The target is a 4-phosphopantetheinyl transferase family protein from Myxococcia.

Target sequence: MVVLALGCDPWVGVDVERLDRSVRPLEVADRFFSPLEVDGLRSLPTERHRDRFLALWTLKEAYIKARGMGLALPLRDFSFSPDASPPSVRFEPSLGDDESRWRFERVDLDSGHRVAVAAKVPRLTVHLSRVDLEALASHVGLPHTAGAV

Starting binder: MKKYKKDDIKAIALDLPEEPNKEPQYEYIPLGEYEELTEEEMEKRKQKAIKKYLEKYKKEREKQ

Structure prediction before any mutation:
Amino acid sequence: MVVLALGCDPWVGVDVERLDRSVRPLEVADRFFSPLEVDGLRSLPTERHRDRFLALWTLKEAYIKARGMGLALPLRDFSFSPDASPPSVRFEPSLGDDESRWRFERVDLDSGHRVAVAAKVPRLTVHLSRVDLEALASHVGLPHTAGAV
Amino acid sequence: MKKYKKDDIKAIALDLPEEPNKEPQYEYIPLGEYEELTEEEMEKRKQKAIKKYLEKYKKEREKQ
Repeated sequence: MVVLALGCDPWVGVDVERLDRSVRPLEVADRFFSPLEVDGLRSLPTERHRDRFLALWTLKEAYIKARGMGLALPLRDFSFSPDASPPSVRFEPSLGDDESRWRFERVDLDSGHRVAVAAKVPRLTVHLSRVDLEALASHVGLPHTAGAV
Repeated sequence: MKKYKKDDIKAIALDLPEEPNKEPQYEYIPLGEYEELTEEEMEKRKQKAIKKYLEKYKKEREKQ
């Protein structure tokens, strides 16, 4: 799966993740998530940990990509509320960013993928479509593995 | 007549069937400055972006 995001605004980040991604939710969250996010995750039953983790992870990755700072961004200084509609964020004052200027969206695809969008815009509308790449493959010569049998 | 405003994001999910277990990827493609686009104008930009990505994808596979 690849997601192409088209827009006018220069401050846009997108992340796409498989819902069945193999992770160790608490180990990764302890390293990269805010204390508030970790506490929220640990308060859930174990069977809810993967989905909650992936909800937080995709939003955090989208914001990180929108900021373009890589590892320099203090990942523990922002906390997502992924169950809000739309998703919301809280910034620590030390982050040096304004949470009121950011908008987020989350879309789960029936392909088993989760997409998150972060944008520094007063209002965010995401128009999502899916394209069957096989319908387009013939004109760009994309390889097919189906002939291996 | 549907219009796309400058704050709108068009996201296009492309299925890549030959690598179903590969990590999903994304690209952001800036459209330049505009106040509004018609559906026809947005569709042209969508198709250009898909074509450009597919050409890059083909080129990267040929390097292997």

All structures and binding effects here are computed estimates, still to be checked by experiment.

## Round 1: I9F and L31M

Note on I9F with L31M: predicted binding goes down from the starting design, which remains the reference. Binder Ile9, in the first strand, rests against target Val12 and Leu124, while binder loop residue Leu31 covers target Leu6 and Gly7. The variant cannot be placed reliably on the target, so its contacts are unknown. Crowding by the phenyl ring is plausible, but either replacement could be responsible.

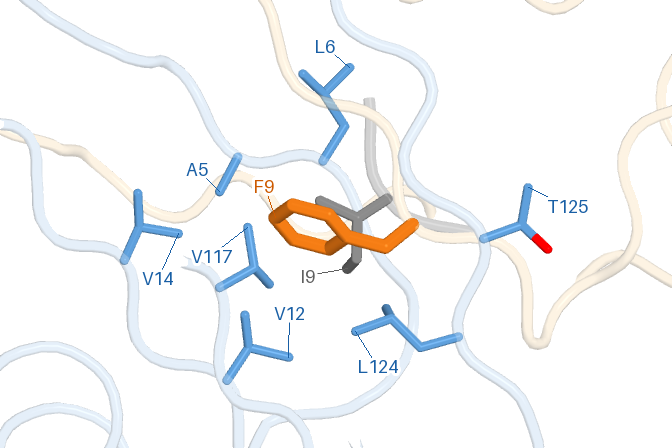
I9F, with the old side chain gray and the new one orange, near target Val12, Val14 and Leu124 in blue. Each close-up shows one of several predicted models, with close polar atoms joined by dashes; only those that persist from model to model count as bonds in the text.

## Round 2: Q25E

Carrying Q25E, the binder is predicted to attach more firmly. In the binder's second strand, both glutamine and glutamate pair with the backbone of target Met1 and Val3. Glutamate also leans on target Val2, while binder Ile29 loses touch with target Leu4. These small shifts do not clearly explain the gain. Q25E joins the reference.

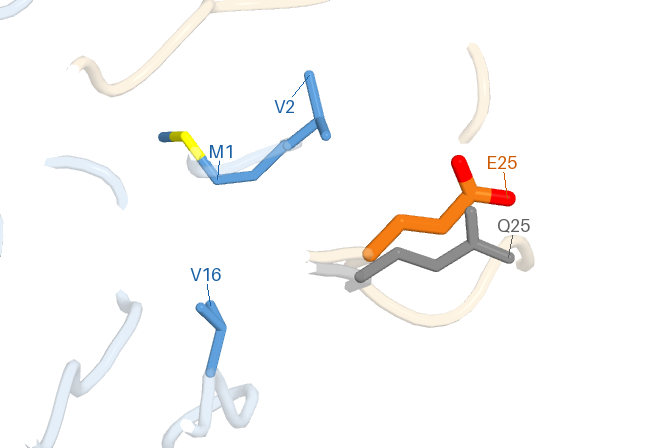
Q25E beside target Met1, Val2 and Val16.

## Round 3: K10L and L14M

Given K10L and L14M, the model expects improved binding. In the binder's first strand, Leu10 keeps lysine's backbone bond to target Leu6 and its contact with target His127. Binder Met14 retains leucine's contacts with target Val2, Leu4 and Val131 and also reaches Leu136. A longer, flexible side chain may suit this nonpolar patch between strands and helix, though neither replacement is tested alone. Both enter the reference.

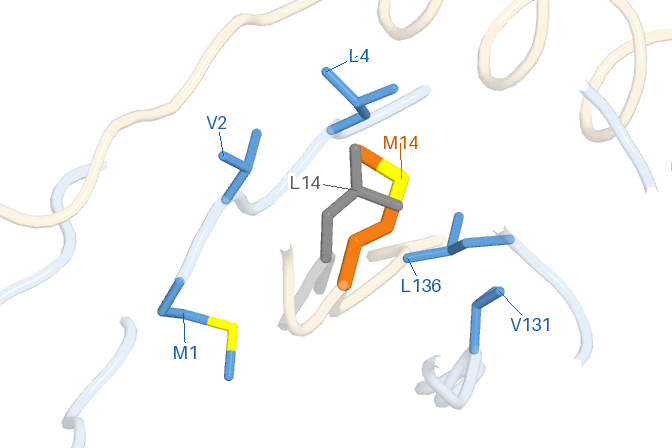
L14M among target Val2, Leu4, Val131 and Leu136.

## Round 4: I12V

The computed effect of I12V on binding, judged against the reference, is neutral. Valine preserves the first strand's backbone bond to target Leu4 but, being one carbon smaller, gives up isoleucine's packing against target Leu4 and Leu6. That packing appears dispensable here. The reference keeps Ile12.

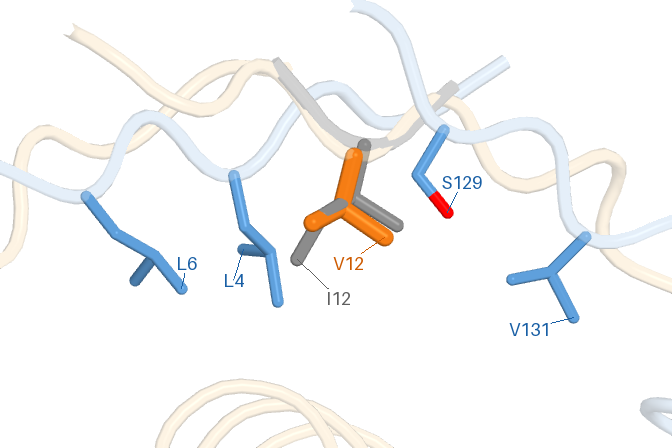
I12V near target Leu4, Leu6 and Val131.

## Round 5: I50N

Per the model, I50N probably lowers affinity, and it is dropped. Ile50, on the binder's helix, only grazes target Leu4, Val131 and Leu136. Asparagine sits against target Leu136, while binder Met14 loses that residue and binder Ile12 loses target Leu4. An amide likely fits poorly among nonpolar side chains that offer it no hydrogen bonds.

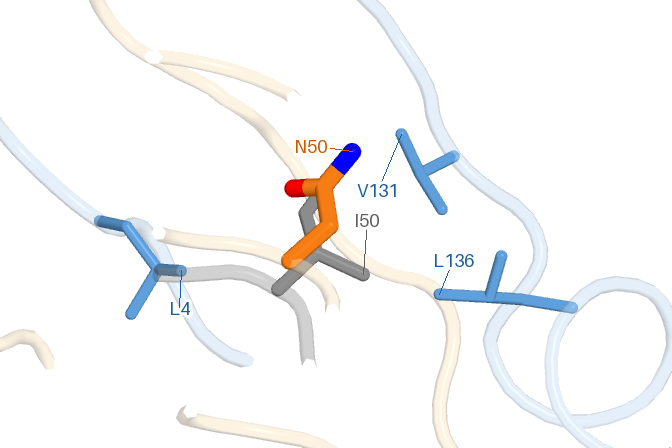
I50N facing target Leu4, Val131 and Leu136.

## Round 6: E25Y and I29F

Note on E25Y with I29F: modelled binding goes down. In the binder's second strand, Tyr25 makes the same contacts as glutamate, and Phe29 adds target Leu4 to isoleucine's contact with target Leu6. Elsewhere, hydrogen bonds vanish from binder Tyr26 to target Lys65 and from binder Tyr34 to target Cys8. The rings may disturb their neighbours, or the lost charge may matter. Neither replacement is kept.

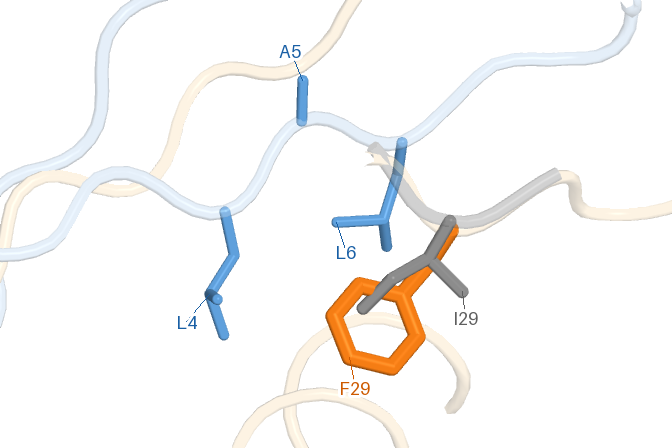
I29F alongside target Leu4, Ala5 and Leu6.

## Round 7: D15E and P24R

Carrying D15E and P24R, the binder is expected to attach less firmly, so the reference stands. Both lie in the loop between its strands. Binder Asp15 forms a salt bridge with target Arg130 that the longer glutamate misses. Binder Pro24 nestles against target Val16, Glu17, Arg18 and His113, whereas arginine finds no lasting partner. Either loss could account for the decline.

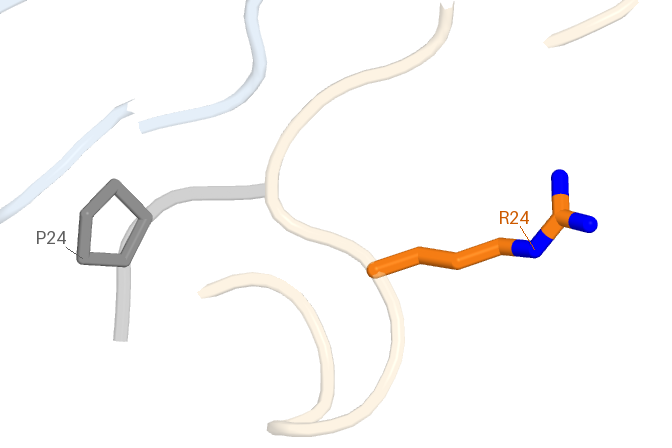
P24R, with the old binder laid onto the new pose and no target residue close enough to draw.

## Round 8: D7G

Given D7G, the model expects improved binding. Binder Asp7, just before the first strand, lies against target Val121 and Pro122. Glycine instead bonds through its backbone to target Asp9 and Thr125, and binder Lys6 and Asp8 gain a hydrogen bond and a salt bridge, respectively, with target Arg123. Glycine's backbone freedom probably lets the loop settle closer. D7G is carried forward.

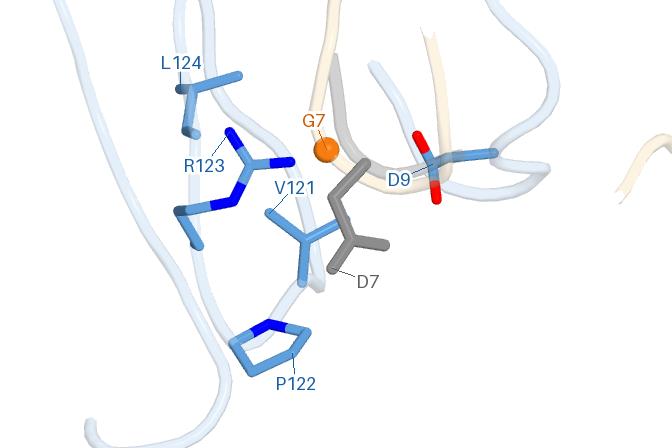
D7G near target Asp9, Val121, Pro122 and Arg123.

## Round 9: E33W

Judged against the reference, the predicted effect of E33W is neutral. Binder loop residue Glu33 has no consistent target contact, and tryptophan merely brushes target Cys8. A large ring seems to add little where it stays mostly unburied. It is not adopted.

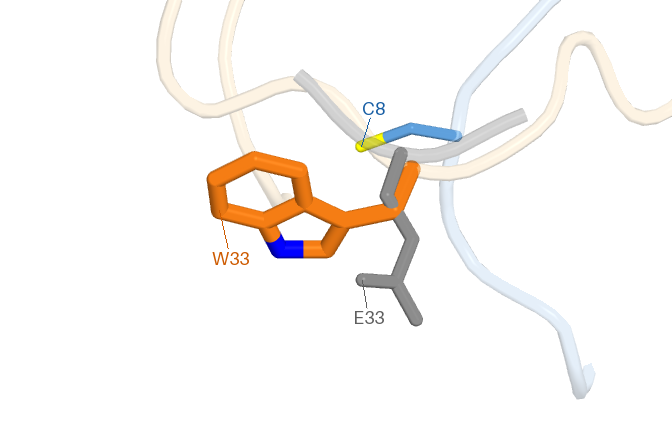
E33W beside target Cys8.

## Round 10: G7S and Y53I

Per the model, G7S with Y53I lowers affinity sharply. Binder Ser7 loses glycine's bonds to target Asp9 and Thr125, and its neighbours lose their bonds to target Arg123. On the binder's helix, Tyr53 covers target Val2 and Leu4, but isoleucine reaches only Leu4. The loop changes fit a preference for glycine, although the missing ring may share the blame. Both are discarded.

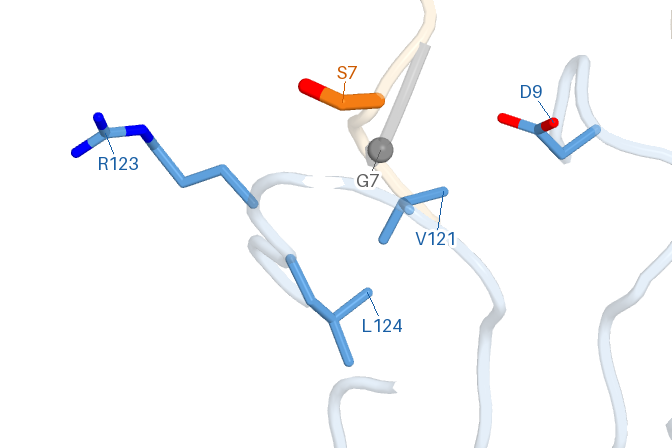
G7S near target Asp9, Arg123 and Leu124.

## Round 11: Y26T and R45N

Note on Y26T with R45N: predicted binding stays put, as does the reference. In the binder's second strand, threonine keeps tyrosine's packing against target Val14, Asp15 and Val16 and a hydrogen bond to Lys65. It loses target Val3 and trades a bond to Asp15 for one to the Val14 backbone, which may compensate. Binder helix position 45 only skims target Leu6 either way.

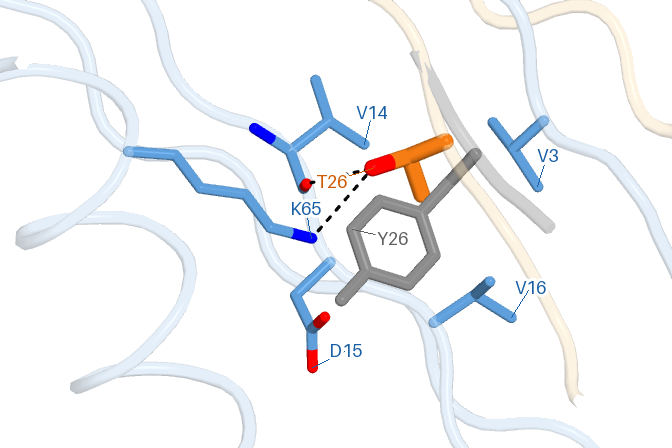
Y26T among target Val14, Asp15, Val16 and Lys65.

## Round 12: L31N and K51L

Carrying L31N and K51L, the binder is modelled to attach less firmly, and neither is retained. Binder Asn31 keeps the backbone bond to target Gly7 but loses leucine's packing on target Leu6 and Gly7. Binder helix position 51 stays peripheral, grazing target His139 and Val140 as lysine and Pro143 as leucine. Lost nonpolar cover at position 31 is the likelier cause, though it is not isolated.

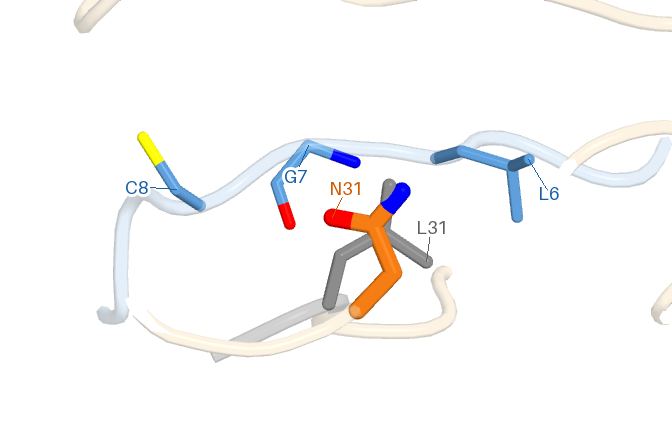
L31N against target Leu6, Gly7 and Cys8.

## Round 13: L54M

Given L54M, the model expects essentially unaltered binding. Leu54 on the binder's helix meets target Leu136 and Val140, while methionine shifts to target Leu133. This looks like an even exchange of nonpolar contacts along the target's helix. The reference keeps leucine.

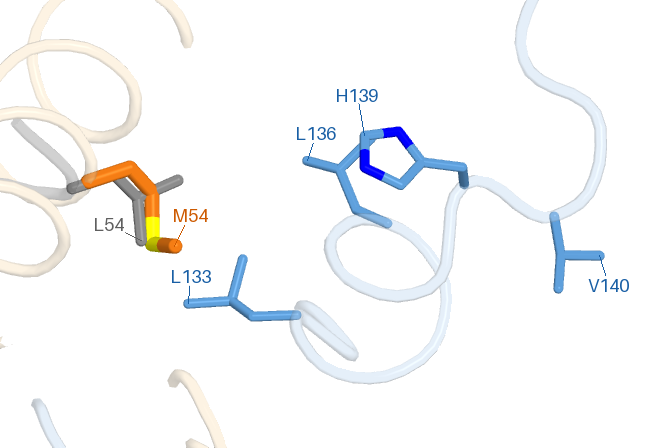
L54M facing target Leu133, Leu136 and Val140.

## Round 14: K2R and L54N

The computed effect of K2R with L54N is neutral, leaving the reference unchanged. Near the binder's N-terminus, arginine lies against target His127 just as lysine does. Binder Asn54 gives up leucine's packing on target Leu136 and Val140, now scarcely reaching the former. Together with round 13, this suggests that position 54 contributes little.

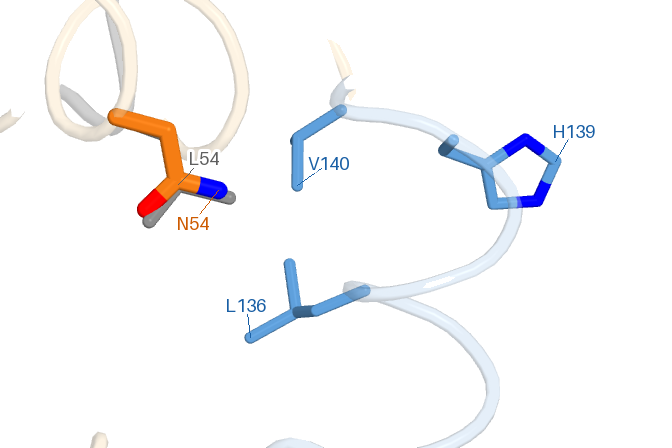
L54N near target Leu136, His139 and Val140.

## Round 15: K5G and A11V

Per the model, K5G with A11V probably lowers affinity. Binder loop position 5 has only glancing contacts before and after. In the first strand, binder Val11 keeps alanine's backbone bonds to target His127 and Ser129 and adds packing on Val126 and Leu128, while binder Tyr34 loses target Cys8. Valine may crowd the site or glycine may loosen the loop, but the contacts do not settle it. Neither is kept.

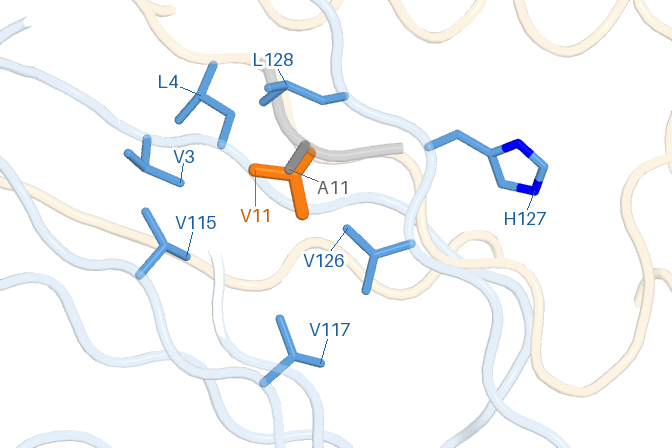
A11V among target Val126, His127 and Leu128.

## Round 16: E55W

Note on E55W: computed binding stays put. Neither glutamate nor tryptophan at this binder helix position holds a contact with the target, which likely explains the indifference. The reference retains Glu55.

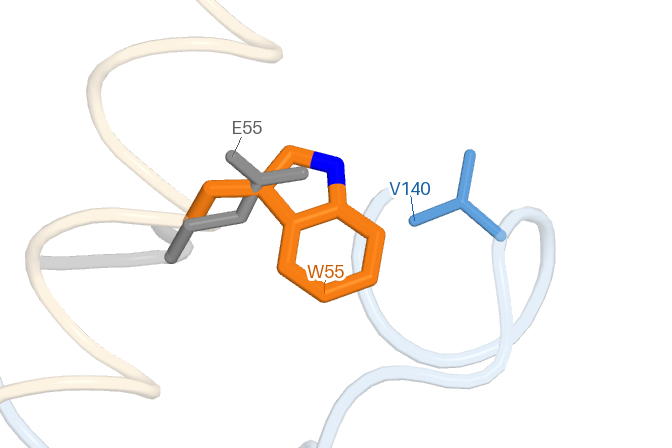
E55W with target Val140.

## Round 17: M14E

Carrying M14E, the binder is predicted to attach less firmly. Glutamate keeps the backbone bond to target Val2 and touches target Val131 and Leu133, but loses methionine's packing on Val2, Leu4 and Leu136. It also brings a negative charge close to target Asp132. Repulsion and the cost of placing a carboxylate in a nonpolar patch probably both contribute. Binder Met14 stays.

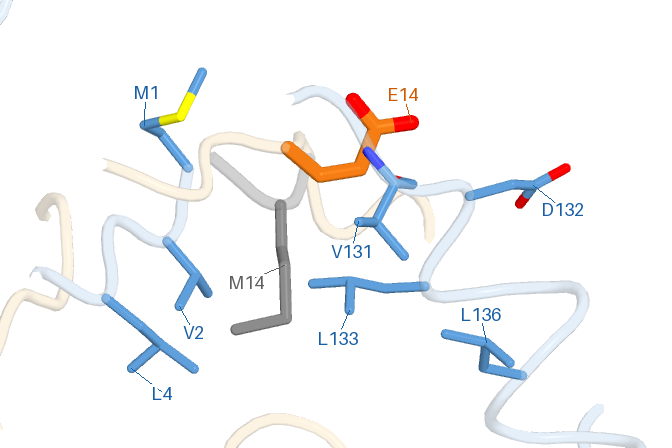
M14E among target Val2, Leu4, Asp132 and Leu136.

## Round 18: P30Q and A49L

Given P30Q and A49L, the model expects about the same binding, and neither is adopted. Binder Pro30, ending the second strand, hardly meets target Gly7, whereas glutamine bonds to the target Cys8 backbone and touches Cys8, Asp9 and Pro10. On the binder's helix, Leu49 adds target Leu4 to alanine's contact with Leu6. Packing lost or rearranged at binder Ile12, Met14 and Leu16 may offset these gains.

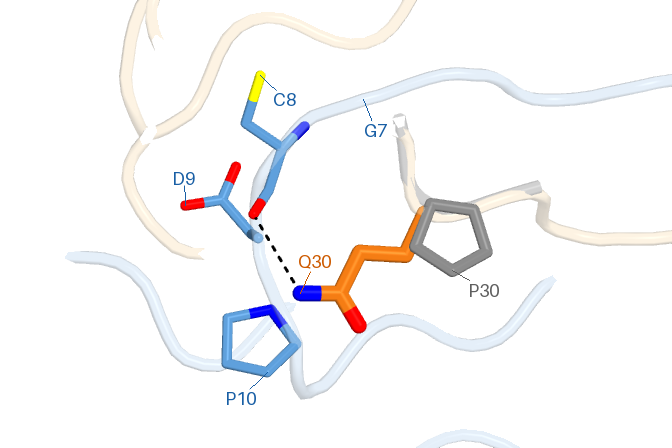
P30Q alongside target Cys8, Asp9 and Pro10.

## Round 19: I9V and Y28F

The predicted effect of I9V with Y28F on binding, judged against the reference, is a large reduction. Binder Val9 keeps its backbone pairing but touches target Leu124 instead of Val12. In the second strand, binder Phe28 retains the ring's packing but, lacking the hydroxyl, loses hydrogen bonds to the backbone of target Gly7 and Asp9. Those bonds may be important, though the smaller valine could also contribute. Both are dropped.

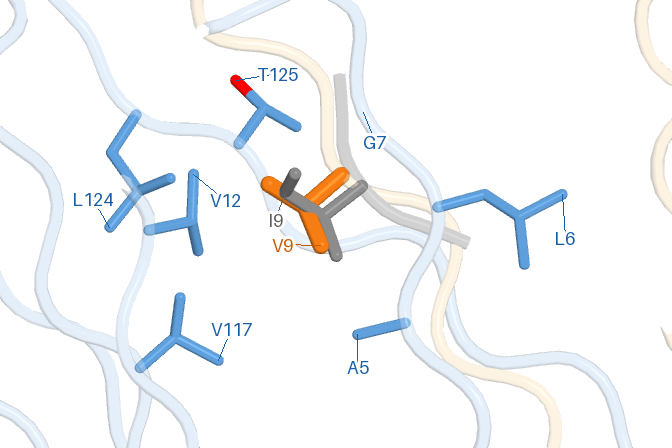
I9V near target Val12, Leu124 and Thr125.

## The resulting design

The best design is the reference from round 8. It carries D7G, K10L, L14M and Q25E and is predicted to bind far better than the start, with a confidently modelled interface.

Final binder: MKKYKKGDILAIAMDLPEEPNKEPEYEYIPLGEYEELTEEEMEKRKQKAIKKYLEKYKKEREKQ

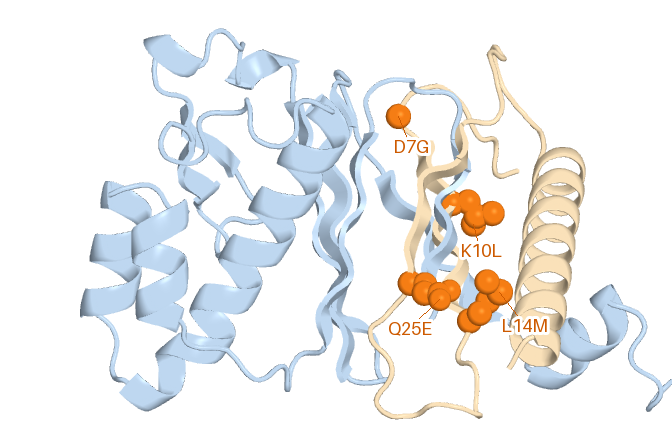
The whole final complex, with the target pale blue, the binder pale orange and side chains that differ from the start as orange spheres.

## What the target wants from a binder

The predictions favor two binder strands that pair with the target's backbone. Binder residues 9 to 14 run between the target's N-terminal strand and its Thr125 to Val131 strand, while binder residues 25 to 29 pair along the other side of the N-terminal strand.

On that frame, they favor glycine at binder position 7, glutamate at 25, and a nonpolar side chain at 14 to meet target Val2, Leu4 and Val131, with methionine scoring well alongside leucine at 10. Binder position 50 does better as isoleucine than as asparagine. Paired replacements give less certain support for keeping binder Ile9, Ala11, Pro24, Leu31 and Tyr53, along with Tyr28 and its hydrogen-bonding hydroxyl.

The predictions argue against polar or charged side chains in the nonpolar patches, particularly an acid near target Asp132, and more tentatively against new aromatic rings at binder positions 9, 25 and 29. Binder positions 12, 26 and 54 tolerate the replacements tried, and tryptophan at peripheral positions 33 and 55 brings no predicted benefit.